Design review: an antibody Fv against Shimia PqqD

A phenylalanine on a helix, with aliphatic side chains and acidic residues nearby, marks this site on coenzyme PQQ synthesis protein D (PqqD) from Shimia. All structures here are computed models, and every binding outcome is a prediction drawn from them.

Target sequence: MKNVGYQNASLCWQAARECSVETNSKGAILTERACGTRHYLNATAAIVYLLCDKCHSTEDIAGFIAEQFSLENLPIDDVQGALDQLQAKGLIQRG

Starting Fv: VH: QVQLKESGPGLVAPSQSLSITCTVSGFSHTSYADHWVRQPPGKGLEWLGVIFTKGLTFYNSALMSRVSISKDNSKSQVFLKMKSLQTDDTAMYYCARDELPPRGGRANFEYWGQGTSVTVSS VL: QAVVTQESALTTSPGETVTLTCRSSTGAVTTIHYANWVQEKPDHLFTGLIGGTSKRFPGVPARFSGSLIGDKAALTITGAQTEDEAIYFCALLYNGQWVFGGGTKLTVL

Modelled complex:
């Protein structure tokens, strides 16, 4: 099923702007290439941002995090909160 | 037919740093994950870490202070850096790739490189 | 740290069915551990066989299958062939950490 295409591309998240990314254990610093504006992301927001690759919906991001950190429940609310903040900053958009 | 090839220094002195490059070819995908794995002489496999397409990384917790994984998507290259090498870091070092489905977040060990030998010795 | 245990060696004959197992020190292996099976042939030739417990990768012969049997992940070779003589590693995922078993040397006589 390699690259069969996206499911519901309008439900997937992607970067809205070109940014360079500098990560560390506490999160990430994004620098917009067009204007040099910096954004400081905590660890959760950094992971969420880096999964906005045109292939992940909100539920897909929550599922990834649940698997990665062995969570019993999908962290939908935390993920949606991070997406809302990233979107409000104009860093991500729906497909 | 995805192909991976590791390239490294061969011999490294103790306390120095290691840099290995994995070059990946034979694909045209936008979503994948690349692992680094090593095998010390006469021993089993030890996972070092993984990097996803947009630079998200996870590391073996026992080694994370010394290991860094990065990539250059324009050159189809993945990099492993390890610092403060000691003789017990002597191993074959491999990269392995999983070509993720559109919604995949679980990185399997589907394709492997041939490995590169690294010896840490005075 | 979790320990993943495999048989150190198994012997089979061409045409026989053989099952290799993968045990976790933390308890039963389930689908959340996303078991992978990897084959090593001489001169460090590694090939992925199975991921996500039971998904055979493209190009892997149909005689290889992955499953959960009791509390273990299992790799079954139905109708073993002489070229299946190799070392087989399993890997299990624990809270974002991959742990490999010690490998099973399969001899096909």
């Amino acid at each position: 099923m390699k690259n069969v295409g996206y499911q519901n591309a309008s439900l997937c998240w992607q970067a809205a702007r070109e940014c360079s990314v500098e990560t560390n254990s506490k999160g990430a610093i994004l620098t917009e290439r067009a204007c040099g504006t910096r954004h400081y992301l905590n660890a959760t927001a950094a992971i969420v941002y880096l999964l906005c690759d045109k292939c992940h919906s909100t539920e897909d991001i929550a599922g990834f995090i649940a698997e990665q950190f062995s969570l019993e429940n999908l962290p939908i609310d935390d993920v949606q909160g991070a997406l809302d903040q990233l979107q409000a900053k104009g860093l991500i958009q729906r497909g | 037919q995805v192909q991976l090839k590791e390239s490294g220094p061969g011999l490294v002195a103790p306390s120095q740093s290691l840099s290995i490059t994995c070059t990946v070819s034979g694909f045209s995908h936008t979503s994948y994950a690349d692992h680094w794995v090593r095998q010390p002489p006469g021993k089993g496999l030890e996972w070092l870490g993984v990097i996803f397409t947009k630079g998200l990384t996870f590391y073996n917790s026992a080694l994370m202070s010394r290991v860094s994984i990065s990539k250059d998507n324009s050159k189809s290259q993945v990099f492993l850096k390890m610092k403060s090498l000691q003789t017990d870091d002597t191993a074959m070092y491999y990269c392995a790739r999983d070509e993720l489905p559109p919604r995949g977040g679980r990185a399997n060990f589907e394709y492997w490189g041939q490995g590169t030998s690294v010896t840490v010795s005075s | 740290q979790a320990v993943v245990t495999q048989e150190s060696a198994l012997t089979t004959s061409p045409g026989e069915t053989v099952t290799l197992t993968c045990r976790s020190s933390t308890g039963a292996v389930t689908t959340i551990h996303y078991a992978n099976w990897v084959q090593e042939k001489p001169d460090h030739l590694f090939t992925g066989l199975i991921g996500g417990t039971s998904k055979r990768f493209p190009g892997v012969p149909a005689r290889f299958s992955g499953s959960l049997i009791g509390d273990k992940a299992a790799l079954t070779i139905t109708g073993a062939q002489t070229e299946d003589e190799a070392i087989y590693f399993c890997a299990l995922l624990y809270n974002g950490q991959w742990v490999f078993g010690g490998g099973t040397k399969l001899t096909v006589l």

Binder residues carry HC (heavy chain) or LC (light chain), numbered sequentially along each chain; unprefixed residues are the target's. Initially, HC Phe52, HC Leu56 and HC Phe58 gather around that phenylalanine, Phe64, while HC Arg103 and HC Arg106 form salt bridges with Asp60 and Glu67. Each trial is compared with the template, the best design so far.

Predicted affinity following HC F52L, K54F and L56F decreases sharply. In the template, HC Phe52 touches Phe64, HC Lys54 meets Asp53, and HC Leu56 lies against Ile47, Leu50, Leu51 and Phe64. The variant cannot be placed reliably, but the loss suggests that hydrophobicity alone does not satisfy this patch.

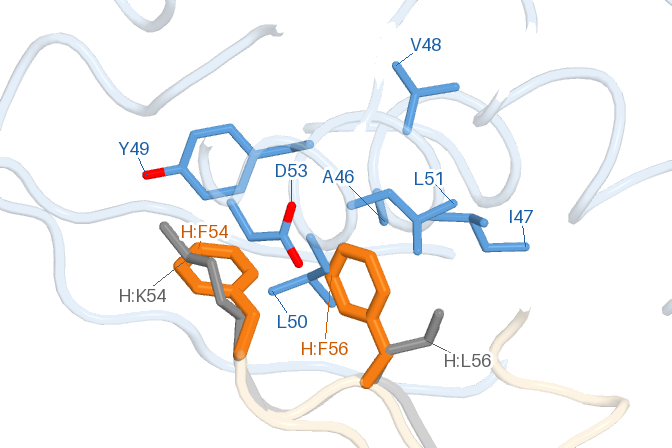
HC L56F and K54F overlaid on the template pose near Ile47, Leu50 and Asp53, with old side chains gray, new ones orange and target residues blue. Dashes in these pictures mark polar contacts in a single prediction; the text goes by what most predictions agree on, which may be fewer bonds.

Should HC Y32H and R103P be made with LC I32V, recognition is predicted to continue about unaltered. HC Pro103 still touches Asp60 but gives up the salt bridge and a hydrogen bond to Gln7. HC His32 makes no lasting contact, and LC Val32 only grazes the target. New contacts from HC Ser31 to Cys55 and HC Glu99 to Lys2 may compensate.

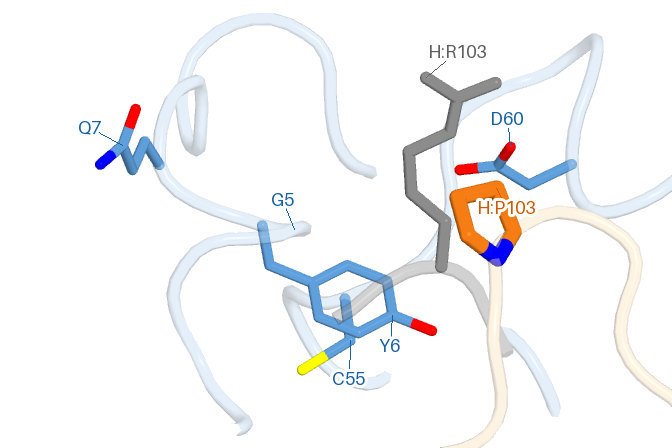
HC R103P with Gly5, Gln7 and Asp60.

The HC P102A and R103T variant is predicted to bind less strongly. It replaces the CDR-H3 residues that meet Gly5, Gln7 and Asp60, and its position on the target is uncertain. Removing a proline may loosen the loop.

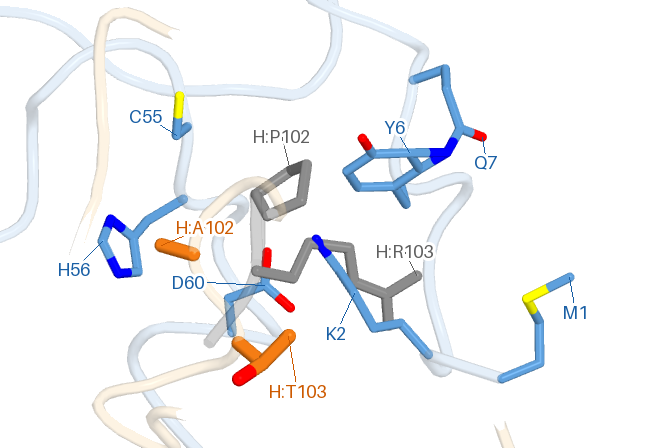
HC R103T and P102A with Tyr6, Gln7 and Asp60.

With HC D98E alone, predicted binding improves greatly, and this becomes the template. Neither acid holds a steady target contact, so the effect appears indirect, perhaps through the shape of CDR-H3. The Fv shifts: HC Ser31 hydrogen-bonds to Asp53 and touches Cys55, HC Leu100 reaches His56, and HC Arg103 draws back from Asp60.

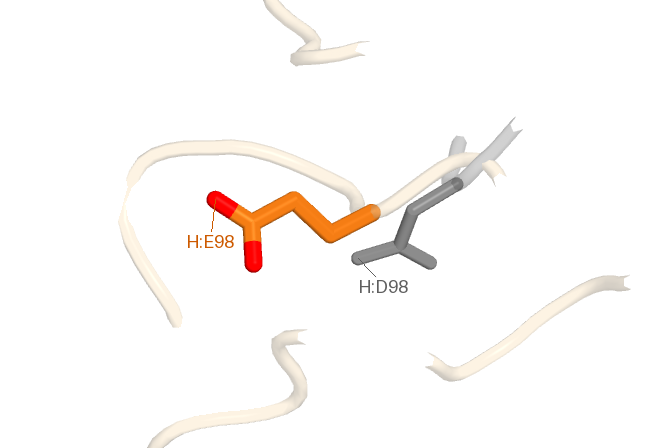
HC D98E, with no target residue close enough to draw.

Combining HC A107S with LC F57N and G96R leaves predicted affinity about as it is. LC Arg96 keeps the backbone hydrogen bond to Gln68 and lays its side chain against Gln68 and Phe69; the other substitutions sit off the interface. Contacts lost at Phe64, His56 and Asp60 may offset the addition.

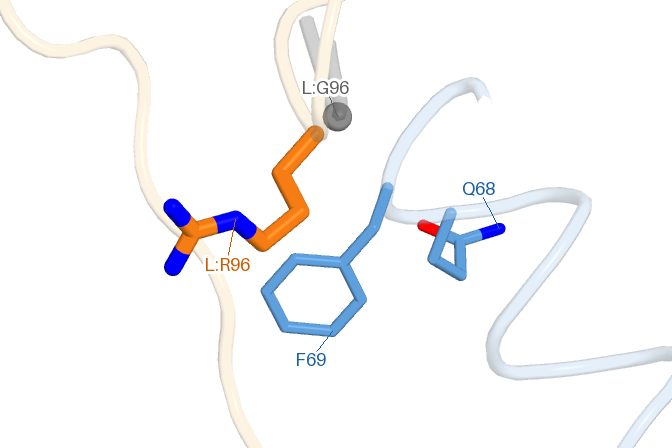
LC G96R with Gln68 and Phe69.

Modelled affinity after HC F52T and R103Q with LC L93Q falls steeply. The substitutions remove an aromatic ring from Phe64 and a leucine from Glu67, whereas HC Arg103 is already marginal in the template. No dependable pose emerges, though a small polar threonine plausibly covers Phe64 poorly.

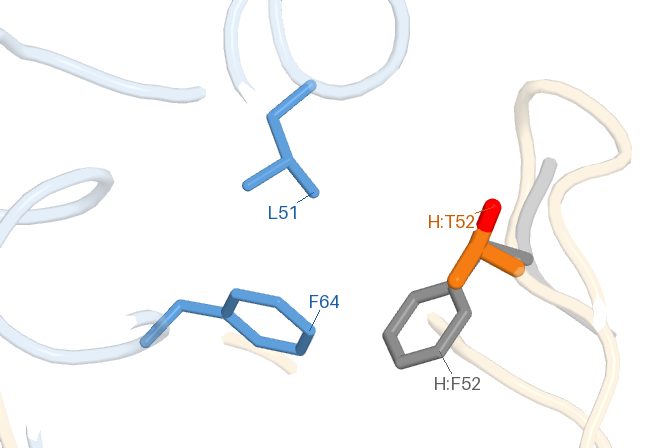
HC F52T overlaid on the template pose beside Leu51 and Phe64.

If HC F27H, F52Y and R106P are made, recognition is expected to deteriorate badly. HC Tyr52 still meets Phe64, and HC His27 stays off the target. HC Pro106 touches Glu67 but cannot form the salt bridge, and HC Glu98 now sits near that same acid. Charge repulsion or the added hydroxyl could be responsible.

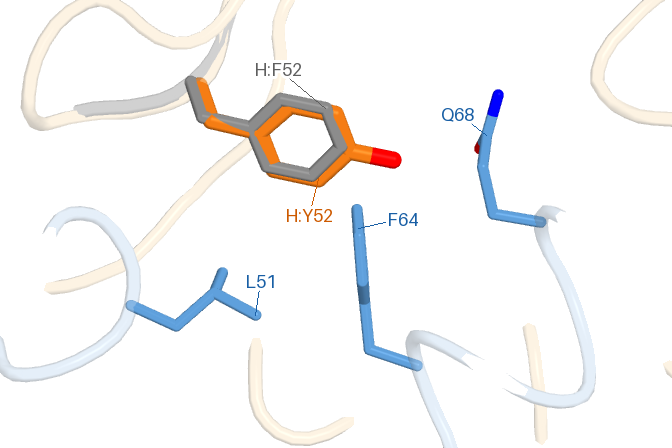
HC F52Y with Leu51, Phe64 and Gln68.

The variant with HC K54W and LC G96H is expected to bind far less strongly. HC Trp54 leaves Asp53 and spreads over Leu50, Leu51, His56 and Phe64, while LC His96 keeps the Gln68 backbone bond and touches Phe69. The Fv moves, and HC Ser31 loses Asp53 and Cys55. The added hydrophobic contact seems a poor exchange for these polar partners.

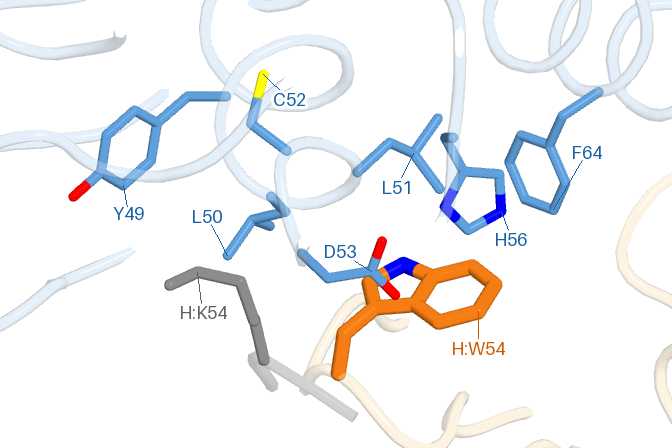
HC K54W with Leu50, Leu51, Asp53, His56 and Phe64.

For HC S31T with LC Y34K and W98L, computed binding deteriorates greatly. In a shifted pose, HC Thr31 holds neither Asp53 nor Cys55, and LC Leu98 loses the tryptophan's light touch on Glu67. LC Lys34 reaches Glu67 without forming a salt bridge, so opposite charge appears to be no substitute for the tyrosine ring.

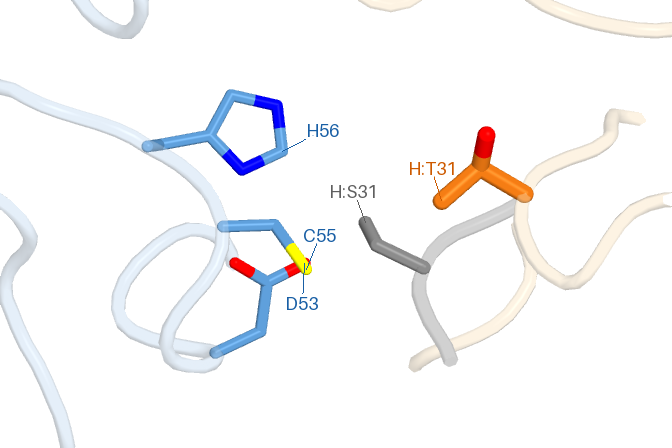
HC S31T with Asp53, Cys55 and His56.

Together, HC Y32H, HC A107S and LC G96R improve predicted affinity and are carried forward. Only LC Arg96 engages the target, again adding side-chain contact with Gln68 and Phe69, while CDR-H3 loses contacts at His56, Asp60 and Glu67. Each substitution has appeared in a neutral trial, and the contacts do not explain why this combination does better.

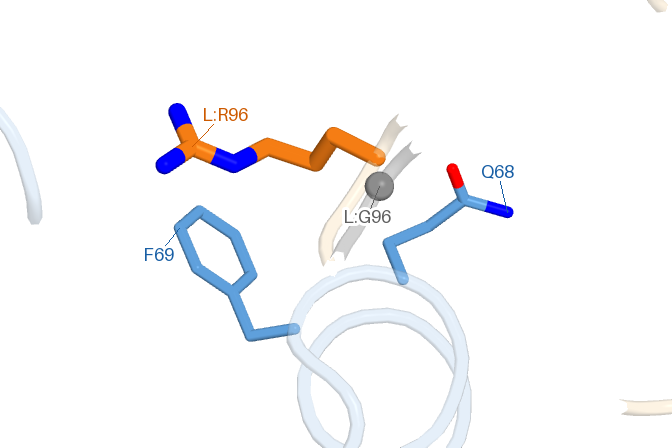
LC G96R beside Gln68 and Phe69.

Predicted affinity following HC R106K and LC I32G drops sharply. HC Lys106 retains the positive charge but loses Glu67, and LC Gly32 gives up glancing contacts with Ser70, Leu71 and Glu72. The pose shifts, and either substitution may be the cause.

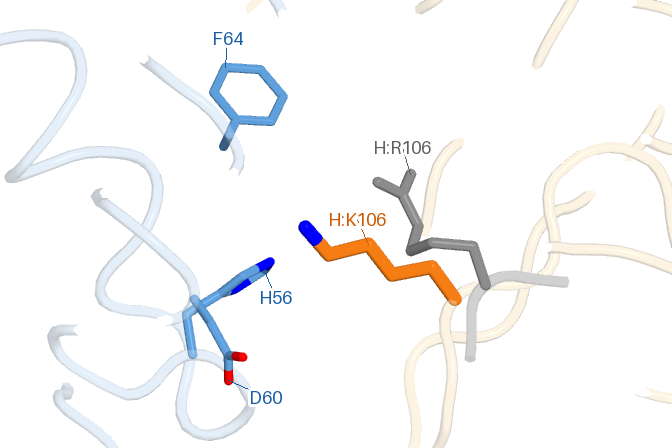
HC R106K near His56, Asp60 and Phe64, with the template overlaid on the new pose.

Should HC K54H, L56M and R103N be made, modelled recognition deteriorates markedly. HC His54 keeps Leu50 but loses Asp53, HC Met56 retains the leucine's partners, and HC Asn103 leaves the target. HC Phe58 also slips off Phe64. A shorter, largely neutral residue at HC 54 may be unable to serve the acidic loop.

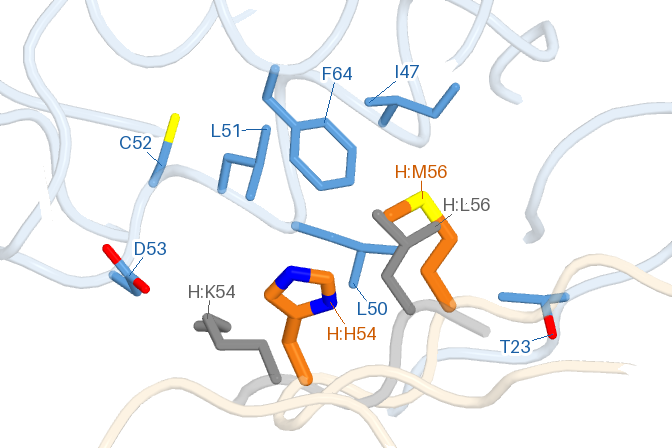
HC L56M and K54H with Ile47, Leu50, Asp53 and Phe64.

The HC K54E, LC Y34G and LC R96N variant is predicted to bind much less strongly. HC Glu54 loses Asp53, as like charges would suggest, and LC Gly34 scarcely reaches Glu67. LC Asn96 adds a hydrogen bond to Gln68, but HC Leu56 and HC Phe58 both part from Phe64.

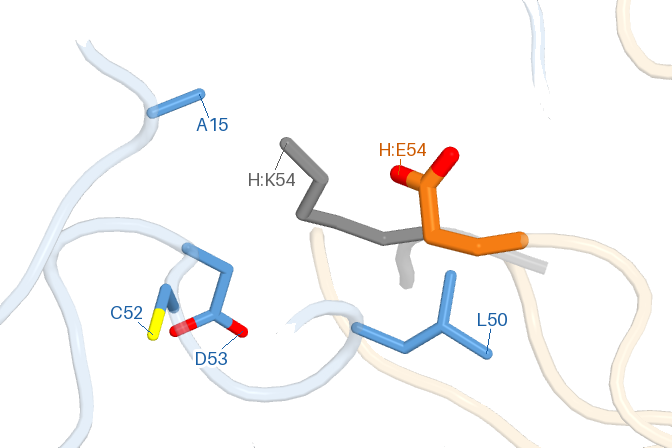
HC K54E with Leu50, Cys52 and Asp53.

With HC F52M, L56A and L100I, predicted binding deteriorates severely. The model offers no trustworthy placement. HC Leu100 only brushes His56 in the template, so the likelier cost is losing the ring at Phe64 and the leucine's reach to Ile47 and Leu50.

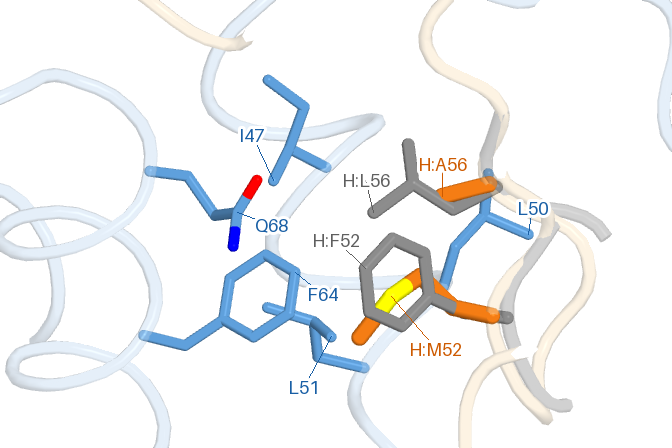
HC L56A and F52M overlaid on the template pose near Ile47, Leu50 and Phe64.

Introducing HC S31W, HC R103P and LC F57N improves predicted affinity, giving a new template. HC Trp31 trades the Asp53 hydrogen bond for broad contact with Asp53, Cys55, His56 and Phe64. HC Pro103 grazes Tyr6, and LC Asn57 remains off the target. As the pose shifts, HC Lys54 bonds to the Cys52 backbone, and HC Asn108 hydrogen-bonds to Glu67 while HC Arg106 releases it. The gain cannot be assigned to one substitution.

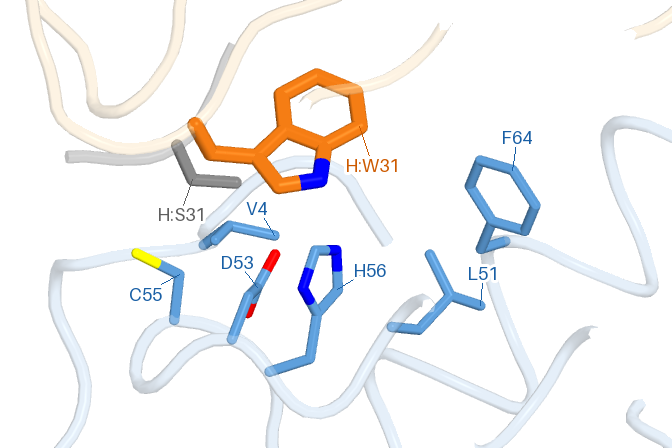
HC S31W with Asp53, Cys55, His56 and Phe64.

Modelled affinity after HC P101H alone decreases. The proline's faint contact with Tyr6 disappears, and Glu67 regains its salt bridge with HC Arg106 but loses HC Asn108. The proline probably matters by shaping the loop, and restoring the salt bridge does not make up for it.

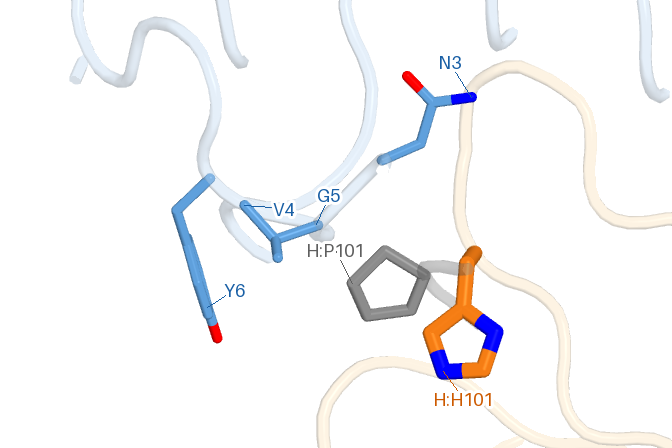
HC P101H with Val4, Gly5 and Tyr6.

If HC W31S and K54R are made, recognition is predicted to improve, and both are kept. HC Ser31 recovers its Asp53 hydrogen bond and stays against Cys55. HC Arg54 retains the lysine's partners and adds hydrogen bonds to Tyr49, including its backbone, which plausibly reflects the extra donors of the guanidinium group. The pose shifts again, bringing HC Thr30 to Cys55 and HC Pro101 to Asp60, though HC Glu98 lies near Glu67.

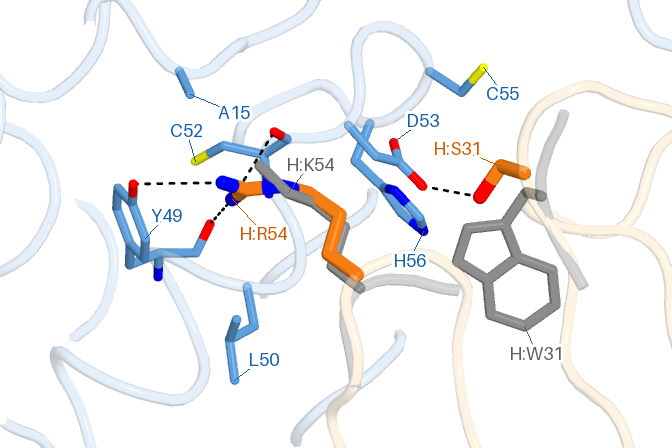
HC K54R and W31S with Tyr49, Cys52, Asp53 and Cys55.

This is the best design overall, predicted to bind far better than the starting Fv, with a confidently modelled interface. It carries HC Y32H, K54R, D98E, R103P and A107S, and LC F57N and G96R.

Final Fv: VH: QVQLKESGPGLVAPSQSLSITCTVSGFSHTSHADHWVRQPPGKGLEWLGVIFTRGLTFYNSALMSRVSISKDNSKSQVFLKMKSLQTDDTAMYYCAREELPPPGGRSNFEYWGQGTSVTVSS VL: QAVVTQESALTTSPGETVTLTCRSSTGAVTTIHYANWVQEKPDHLFTGLIGGTSKRNPGVPARFSGSLIGDKAALTITGAQTEDEAIYFCALLYNRQWVFGGGTKLTVL

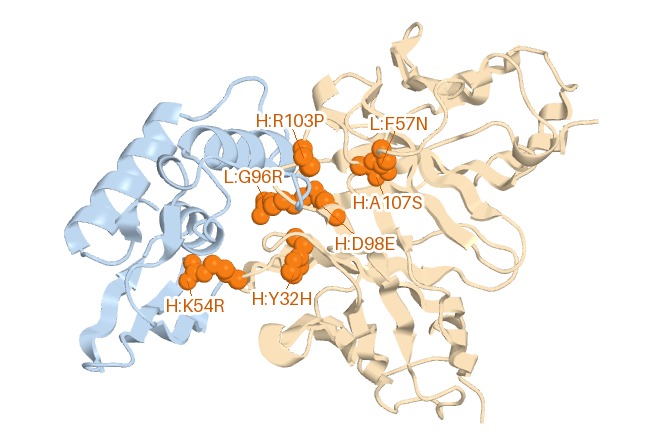
The final complex, target pale blue and binder pale orange, with side chains that differ from the start as orange spheres.

The predictions favor covering Phe64, Ile47 and Leu50 with HC Phe52, HC Leu56 and HC Phe58. Every variant altering HC 52 or HC 56 fares far worse, though always alongside other substitutions. At HC 54 they favor a long, positive hydrogen-bond donor for the Tyr49 to Asp53 stretch; variants with aromatic, histidine or acidic residues there all lose. HC 31 can meet Asp53 and Cys55 with serine or tryptophan, while the threonine variant loses both contacts.

Along the other edge, the models favor LC Tyr34 and LC Leu93 against Glu67, a hydrogen bond to it from HC Asn108, and backbone bonds from LC Asn95 and LC Arg96 to Ser70 and Gln68. In CDR-H3, HC Glu98 and HC Pro101 have the most direct support, and proline is accepted at HC 103. The starting salt bridges are absent from the final interface, yet both variants replacing HC Arg106 fare badly, so it is safer kept. The changes to avoid are those that uncover Phe64, remove the positive donor at HC 54 or take the proline from HC 101.